The target is the hydrogenase maturation factor HypA from Lolliginicoccus.

Target sequence: MHELAITESIVDAVCEHAAGRRVRSVQVEIGALCAVVPDAMHFCFDLATAGTIADGAALDLDIITARARCKACDREFVLVDMILLCDCGSADVDVITGREMCIKSMKVG

Starting minibinder: GRYFRRELERYVERDENGEPYTVVVFLRGEVDENGEEVEEDAERWVEIVRRLSDDEDEIIFRKQ

In silico complex, binder last:
Amino acid sequence: MHELAITESIVDAVCEHAAGRRVRSVQVEIGALCAVVPDAMHFCFDLATAGTIADGAALDLDIITARARCKACDREFVLVDMILLCDCGSADVDVITGREMCIKSMKVG
Amino acid sequence: GRYFRRELERYVERDENGEPYTVVVFLRGEVDENGEEVEEDAERWVEIVRRLSDDEDEIIFRKQ
């Protein structure tokens, strides 16, 4: 499952940063282009944390809007699907946001 | 550990109820096999640690 692989990677990093401290909550940024289902993320997070120092930790998902910049016309626009195409017709675009997969913060203790 | 921790600053903030808590800002980065800070081609980040109570910290991660 796509969400399980993502949550396993996140939990590994969470436990590393916890350095033996009990993890109470984790705030995670996930880009919209990662195409996760939030309920699946919460389910997989509970599975991945079971038996670790993060067992029972609350997960706060922050889904980051996907944005791109067109290199042909220099416009910045929101990506509402997986299609990397500017309104000007150019596919020569840079993704600015929407591919995040990182820990924003955590509470330990 | 594999990472060094260097205190950059320390100050006090107050919560919504006016209760003070300590904030410590750390630079984190890679160490080599000898425990020395790696300076070239090394990832570094900032941790902002908010001491919310005697037994609870909030750690906020920032790219440098």

Every structure and binding effect described here is computed, not measured.

## Round 1: Ile59

Binder Ile59 pairs its backbone with target Met106 and rests against Val108. What happens when p.Ile59Val trims away one carbon? The predicted effect is negative, and the starting sequence remains the working design. No reliable bound arrangement emerges, perhaps because valine is too short to cover this hydrophobic spot.

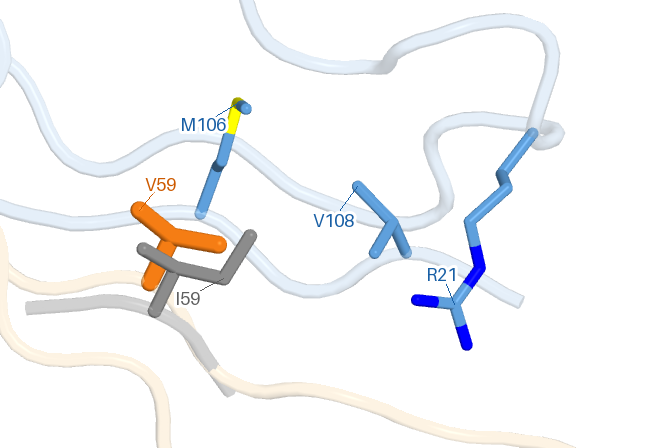
The p.Ile59Val site near target Arg21, Met106 and Val108, with the old side chain gray, the new one orange and target residues blue. Each close-up shows one of several predicted models, with close polar atoms joined by dashes; the description keeps to bonds found in a majority of the models.

## Round 2: Tyr3 and Asp57

Binder Tyr3 grazes target Glu16, while binder Asp57 pairs its backbone with target Val108. Do the conservative mutations p.Tyr3Phe and p.Asp57Asn matter? Together they are predicted to diminish binding. The binder's placement becomes uncertain, and this round alone cannot separate their effects.

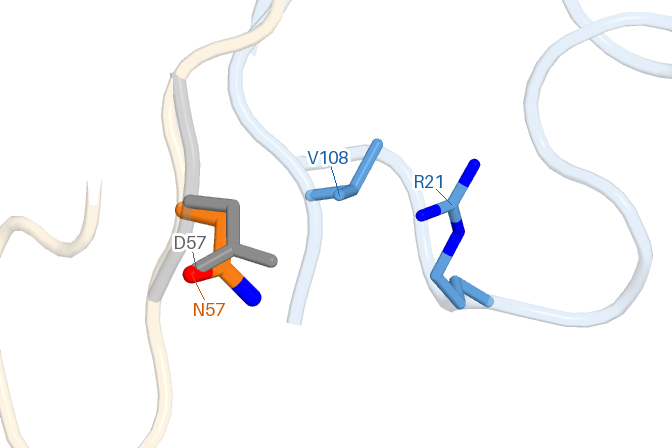
The p.Asp57Asn site with target Arg21 and Val108.

## Round 3: Tyr3

What does p.Tyr3Phe do alone, at that light contact with target Glu16? Predicted binding is about the same, and the mutation is not kept. Phenylalanine skims target Ser9 and Glu16. The hydroxyl seems dispensable, which casts suspicion on p.Asp57Asn in the previous round.

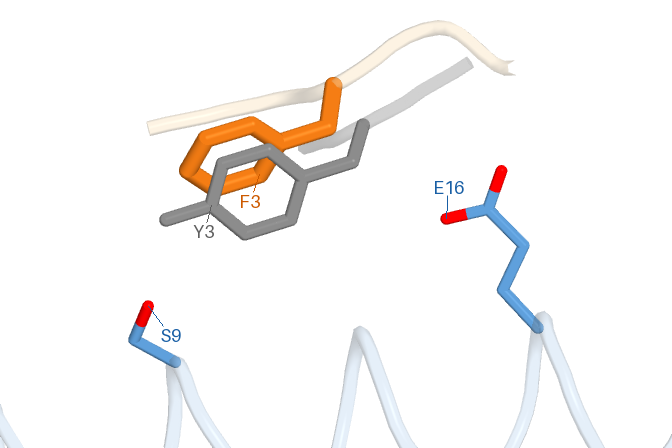
The p.Tyr3Phe site with target Ser9 and Glu16, the old binder overlaid on the new pose.

## Round 4: Ile59

Can p.Ile59Leu, which only moves a side-chain branch, make a difference beside target Met106 and Val108? It is predicted to boost binding greatly, and it enters the working design. Leucine keeps the same contacts, while binder Tyr3 settles against target Asp12, and binder Arg5 against target Glu16 and His17. Its shape may seat the binder better along the target's helix.

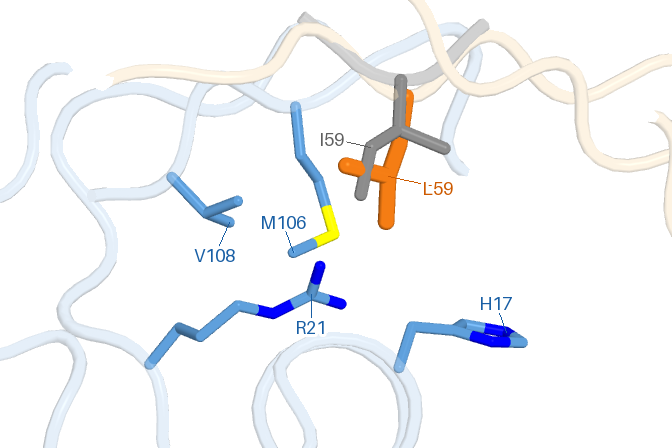
The p.Ile59Leu site with target His17, Arg21, Met106 and Val108.

## Round 5: Arg5 and Phe61

Binder Arg5 touches target Glu16 and hydrogen-bonds to His17; binder Phe61 nestles among target His17, Ile103, Ser105 and Met106. How do p.Arg5Leu and p.Phe61Leu fare? The pair underperforms in silico. Leu5 retains the packing without the hydrogen bond, and Leu61 loses target Ser105 and Met106. Either loss could be responsible.

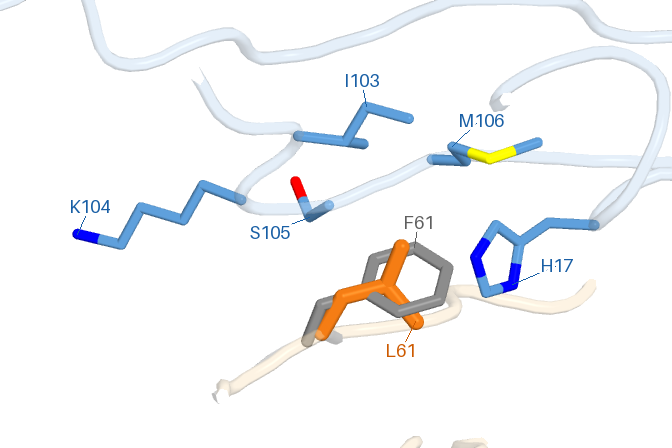
The p.Phe61Leu site with target His17 and Ile103 through Met106.

## Round 6: Glu58

Binder Glu58 only brushes target Ser105, Met106 and Lys107. What comes of introducing a ring with p.Glu58Tyr? The modelled interface deteriorates. Tyrosine lies against target Ser105 and Lys107, but binder Tyr3 and Arg5 lose packing on the helix, which probably outweighs the local gain.

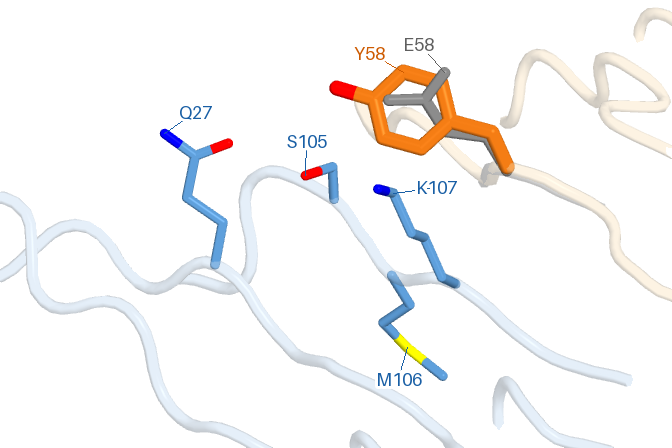
The p.Glu58Tyr site with target Gln27, Ser105, Met106 and Lys107.

## Round 7: Tyr3

In the working design, Tyr3 covers target Ser9, Asp12 and Ala13. How does the smaller ring of p.Tyr3His compare? It is expected to hurt binding. Histidine merely grazes target Glu16, and binder Arg5 loses its packing too, suggesting a looser hold on the helix.

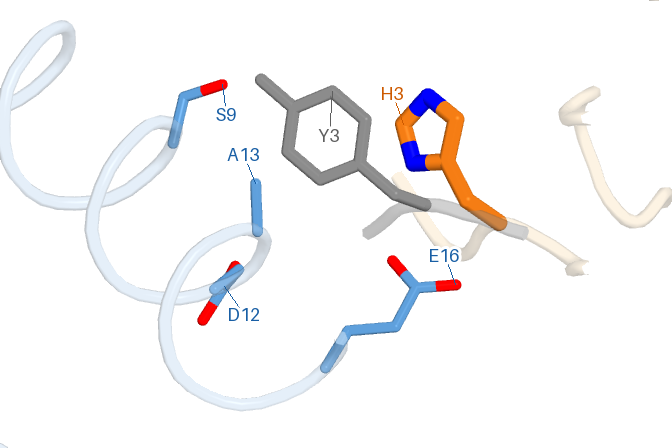
The p.Tyr3His site with target Ser9, Asp12, Ala13 and Glu16.

## Round 8: Asp57

Binder Asp57 meets target Val108 through its backbone. Does lengthening the side chain with p.Asp57Glu change anything? The predicted effect is strongly negative. The backbone bond survives, and salt bridges join binder Glu57 to target Arg21 and binder Arg28 to target Glu16. Yet binder Tyr3 and Arg5 lose helix packing, so the new charge pairs may favor a poorer seating.

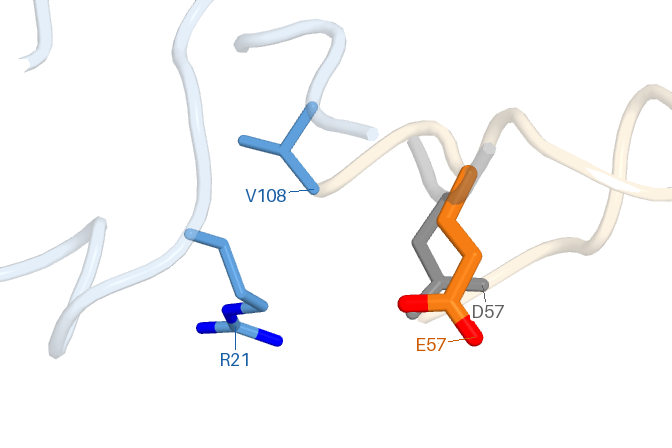
The p.Asp57Glu site with target Arg21 and Val108.

## Round 9: Tyr3 and Arg28

Binder Tyr3 lies on target Ser9, Asp12 and Ala13, while binder Arg28 scarcely reaches target Ala13 and His17. What if p.Tyr3His comes with p.Arg28Phe? The modelled interface improves, and both mutations are carried forward. His3 hydrogen-bonds to target Asp12, as does binder Arg2 through a backbone bond, and Phe28 covers target Ala13, Glu16 and His17. Since histidine alone is unfavorable, the phenyl ring likely provides an anchor that lets those polar contacts form.

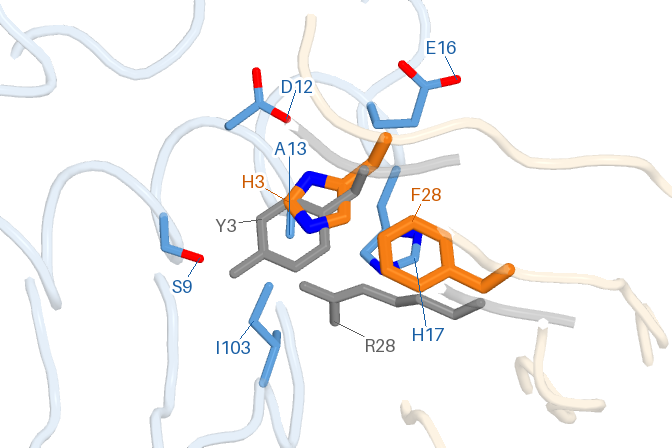
The p.Tyr3His and p.Arg28Phe sites with target Asp12, Ala13, Glu16 and His17.

## Round 10: Arg5 and Phe26

Binder Arg5 hydrogen-bonds to target Glu16 and His17, and binder Phe26 leans on that same histidine. Where do p.Arg5Glu and p.Phe26Arg lead? They are predicted to diminish binding sharply. Neither new residue holds a lasting contact, and the bonds to target Asp12 vanish. Repulsion from target Glu16, loss of aromatic packing, or both may be at work.

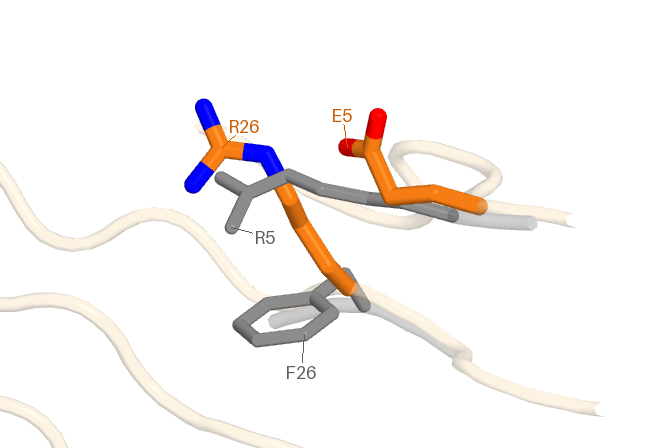
The p.Arg5Glu and p.Phe26Arg sites, the old binder overlaid on the new pose.

## Round 11: Ile60

Binder Ile60 makes only glancing contact with target Lys104 and Ser105. How does the more polar p.Ile60Thr do? It outperforms the working design in silico and is adopted. Threonine sits against target Ser105, and binder Glu56 gains contact with target Lys107. Threonine favors strands, as isoleucine does, but its smaller, polar side chain plausibly suits these neighbors better.

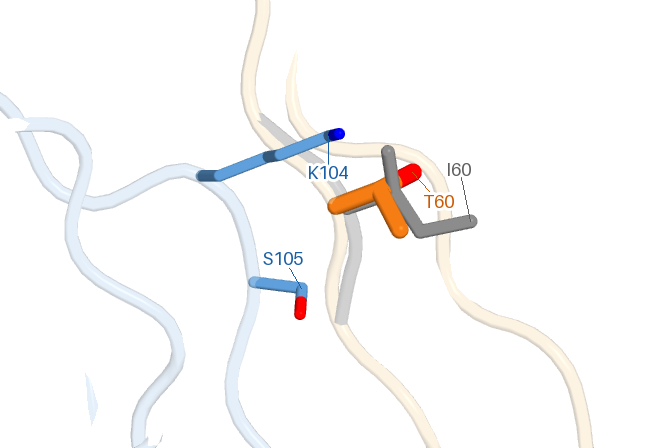
The p.Ile60Thr site with target Lys104 and Ser105.

## Round 12: Phe61

Binder Phe61 pairs its backbone with target Lys104 and contacts His17, Ile103, Ser105 and Met106. What does a hydroxyl, added by p.Phe61Tyr, do here? It is expected to hurt binding badly. No dependable pose remains to inspect, but this partly hydrophobic site may lack room or a hydrogen-bond partner for the hydroxyl.

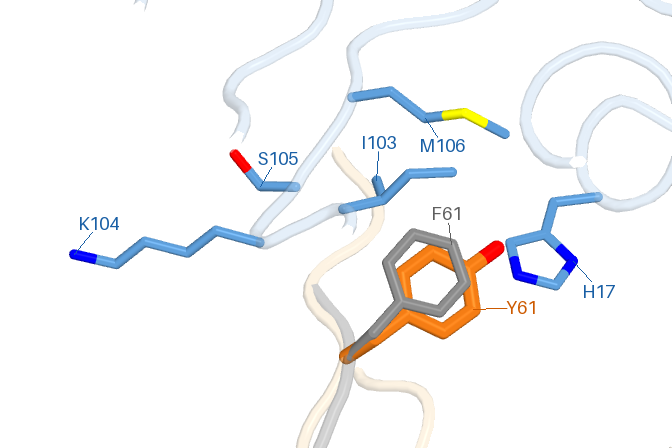
The p.Phe61Tyr site with target His17 and Ile103 through Met106.

## Round 13: Glu58

Binder Glu58 now rests against target Lys107. What follows from p.Glu58Val? The predicted effect is negative. Valine still touches that lysine, but binder Glu56 no longer does. With tyrosine also unfavorable here, an acidic side chain may be the better neighbor for the positive charge.

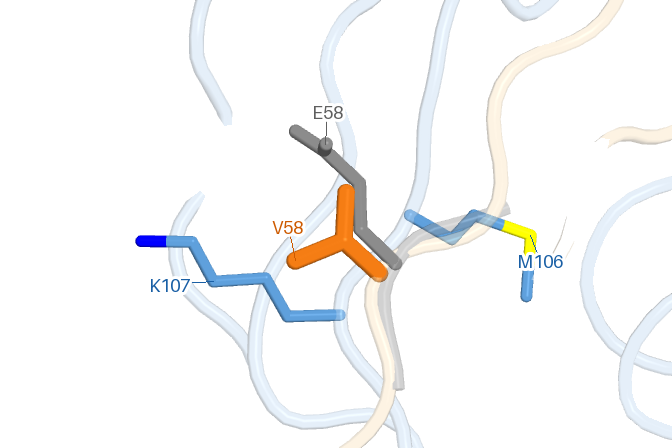
The p.Glu58Val site with target Met106 and Lys107.

## Round 14: Phe28

Binder Phe28 spans target Ala13, Glu16 and His17. What if p.Phe28Arg restores the original residue? The modelled interface deteriorates markedly. Arginine forms a salt bridge with target Glu16, but binder His3 loses its hold on target Asp12. This supports the idea that His3 depends on the phenyl ring.

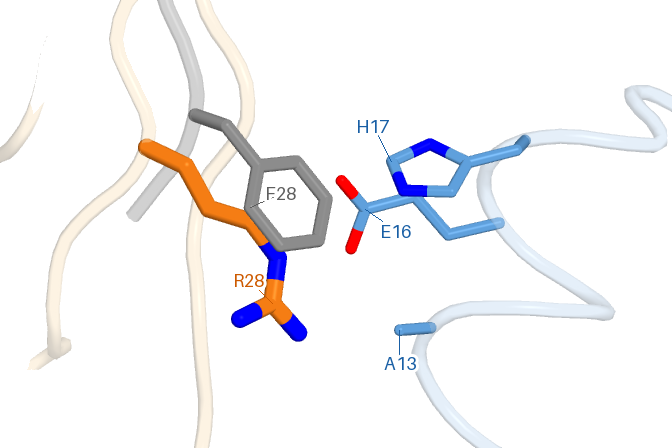
The p.Phe28Arg site with target Ala13, Glu16 and His17.

## Round 15: Asp55

Asp55, in a binder loop, forms a salt bridge with target Arg24. What does removing its charge with p.Asp55Met do? Predicted binding is essentially unchanged, so aspartate stays. Methionine brushes target Arg24, Val108 and Gly109. The bridge seems to add little, perhaps because binder Glu56 also pairs with that arginine.

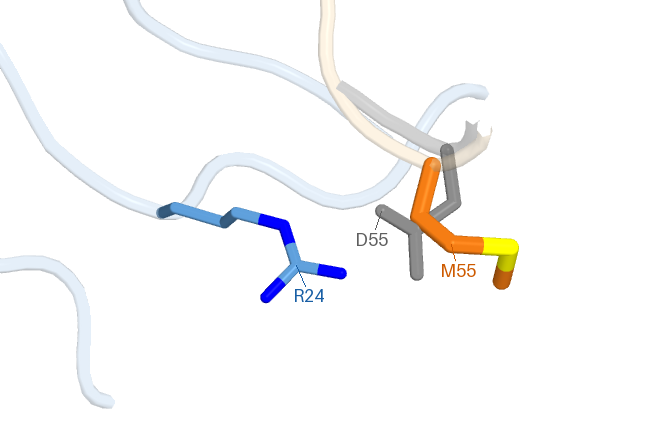
The p.Asp55Met site with target Arg24.

## Round 16: Phe28 and Asp55

With binder Phe28 on the target's helix and binder Asp55 paired with target Arg24, how do p.Phe28Gln and p.Asp55Ala fare? They underperform by a wide margin in silico. The binder takes a different pose, and neither new residue keeps a stable contact. Earlier rounds make the lost ring the likelier cause, though neither mutation is tested alone.

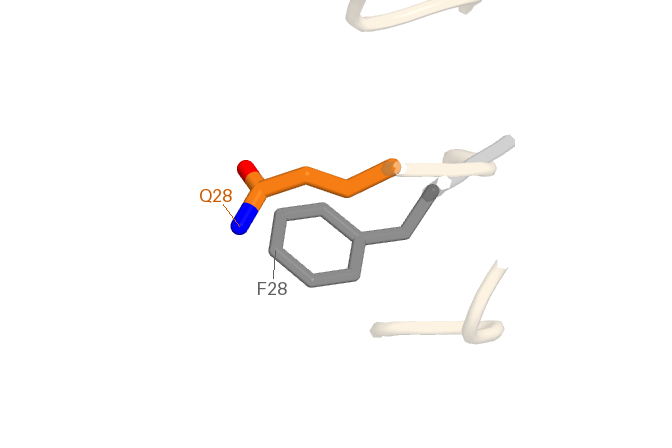
The p.Phe28Gln site, the old binder overlaid on the new pose.

## What HypA asks of a binder

The best design carries p.Tyr3His, p.Arg28Phe, p.Ile59Leu and p.Ile60Thr. It far outperforms the start in silico, and its interface is predicted with confidence.

Final sequence: GRHFRRELERYVERDENGEPYTVVVFLFGEVDENGEEVEEDAERWVEIVRRLSDDEDELTFRKQ

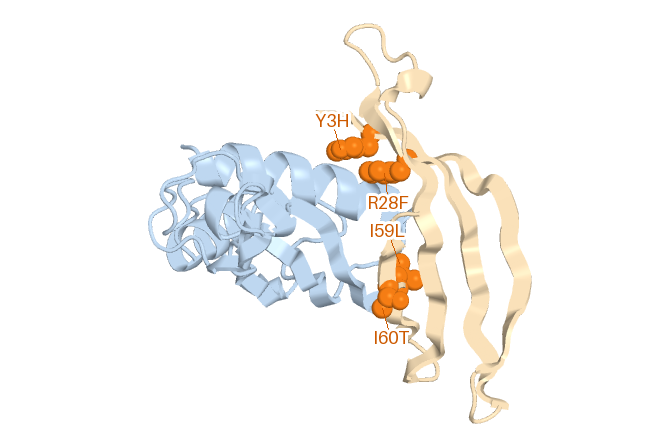
The final complex, with the target pale blue, the binder pale orange and side chains that differ from the start as orange spheres.

The predictions favor a binder that holds two surfaces at once. Along the target's strand, binder positions 57, 59 and 61 pair backbones with Val108, Met106 and Lys104. The preferred side chains are a short aspartate at 57, glutamate at 58, leucine at 59, a small polar threonine at 60 and phenylalanine at 61.

On the target's helix, the predictions favor a phenyl ring at binder position 28 and, only alongside it, histidine at 3 to bond with target Asp12. Binder Arg5 and Phe26 appear worth keeping against target His17, though neither is tested alone, while position 55 looks more tolerant.

The predictions argue against adding a hydroxyl at binder position 61, shortening 59, lengthening 57, or accepting a new salt bridge at the cost of packing on the helix.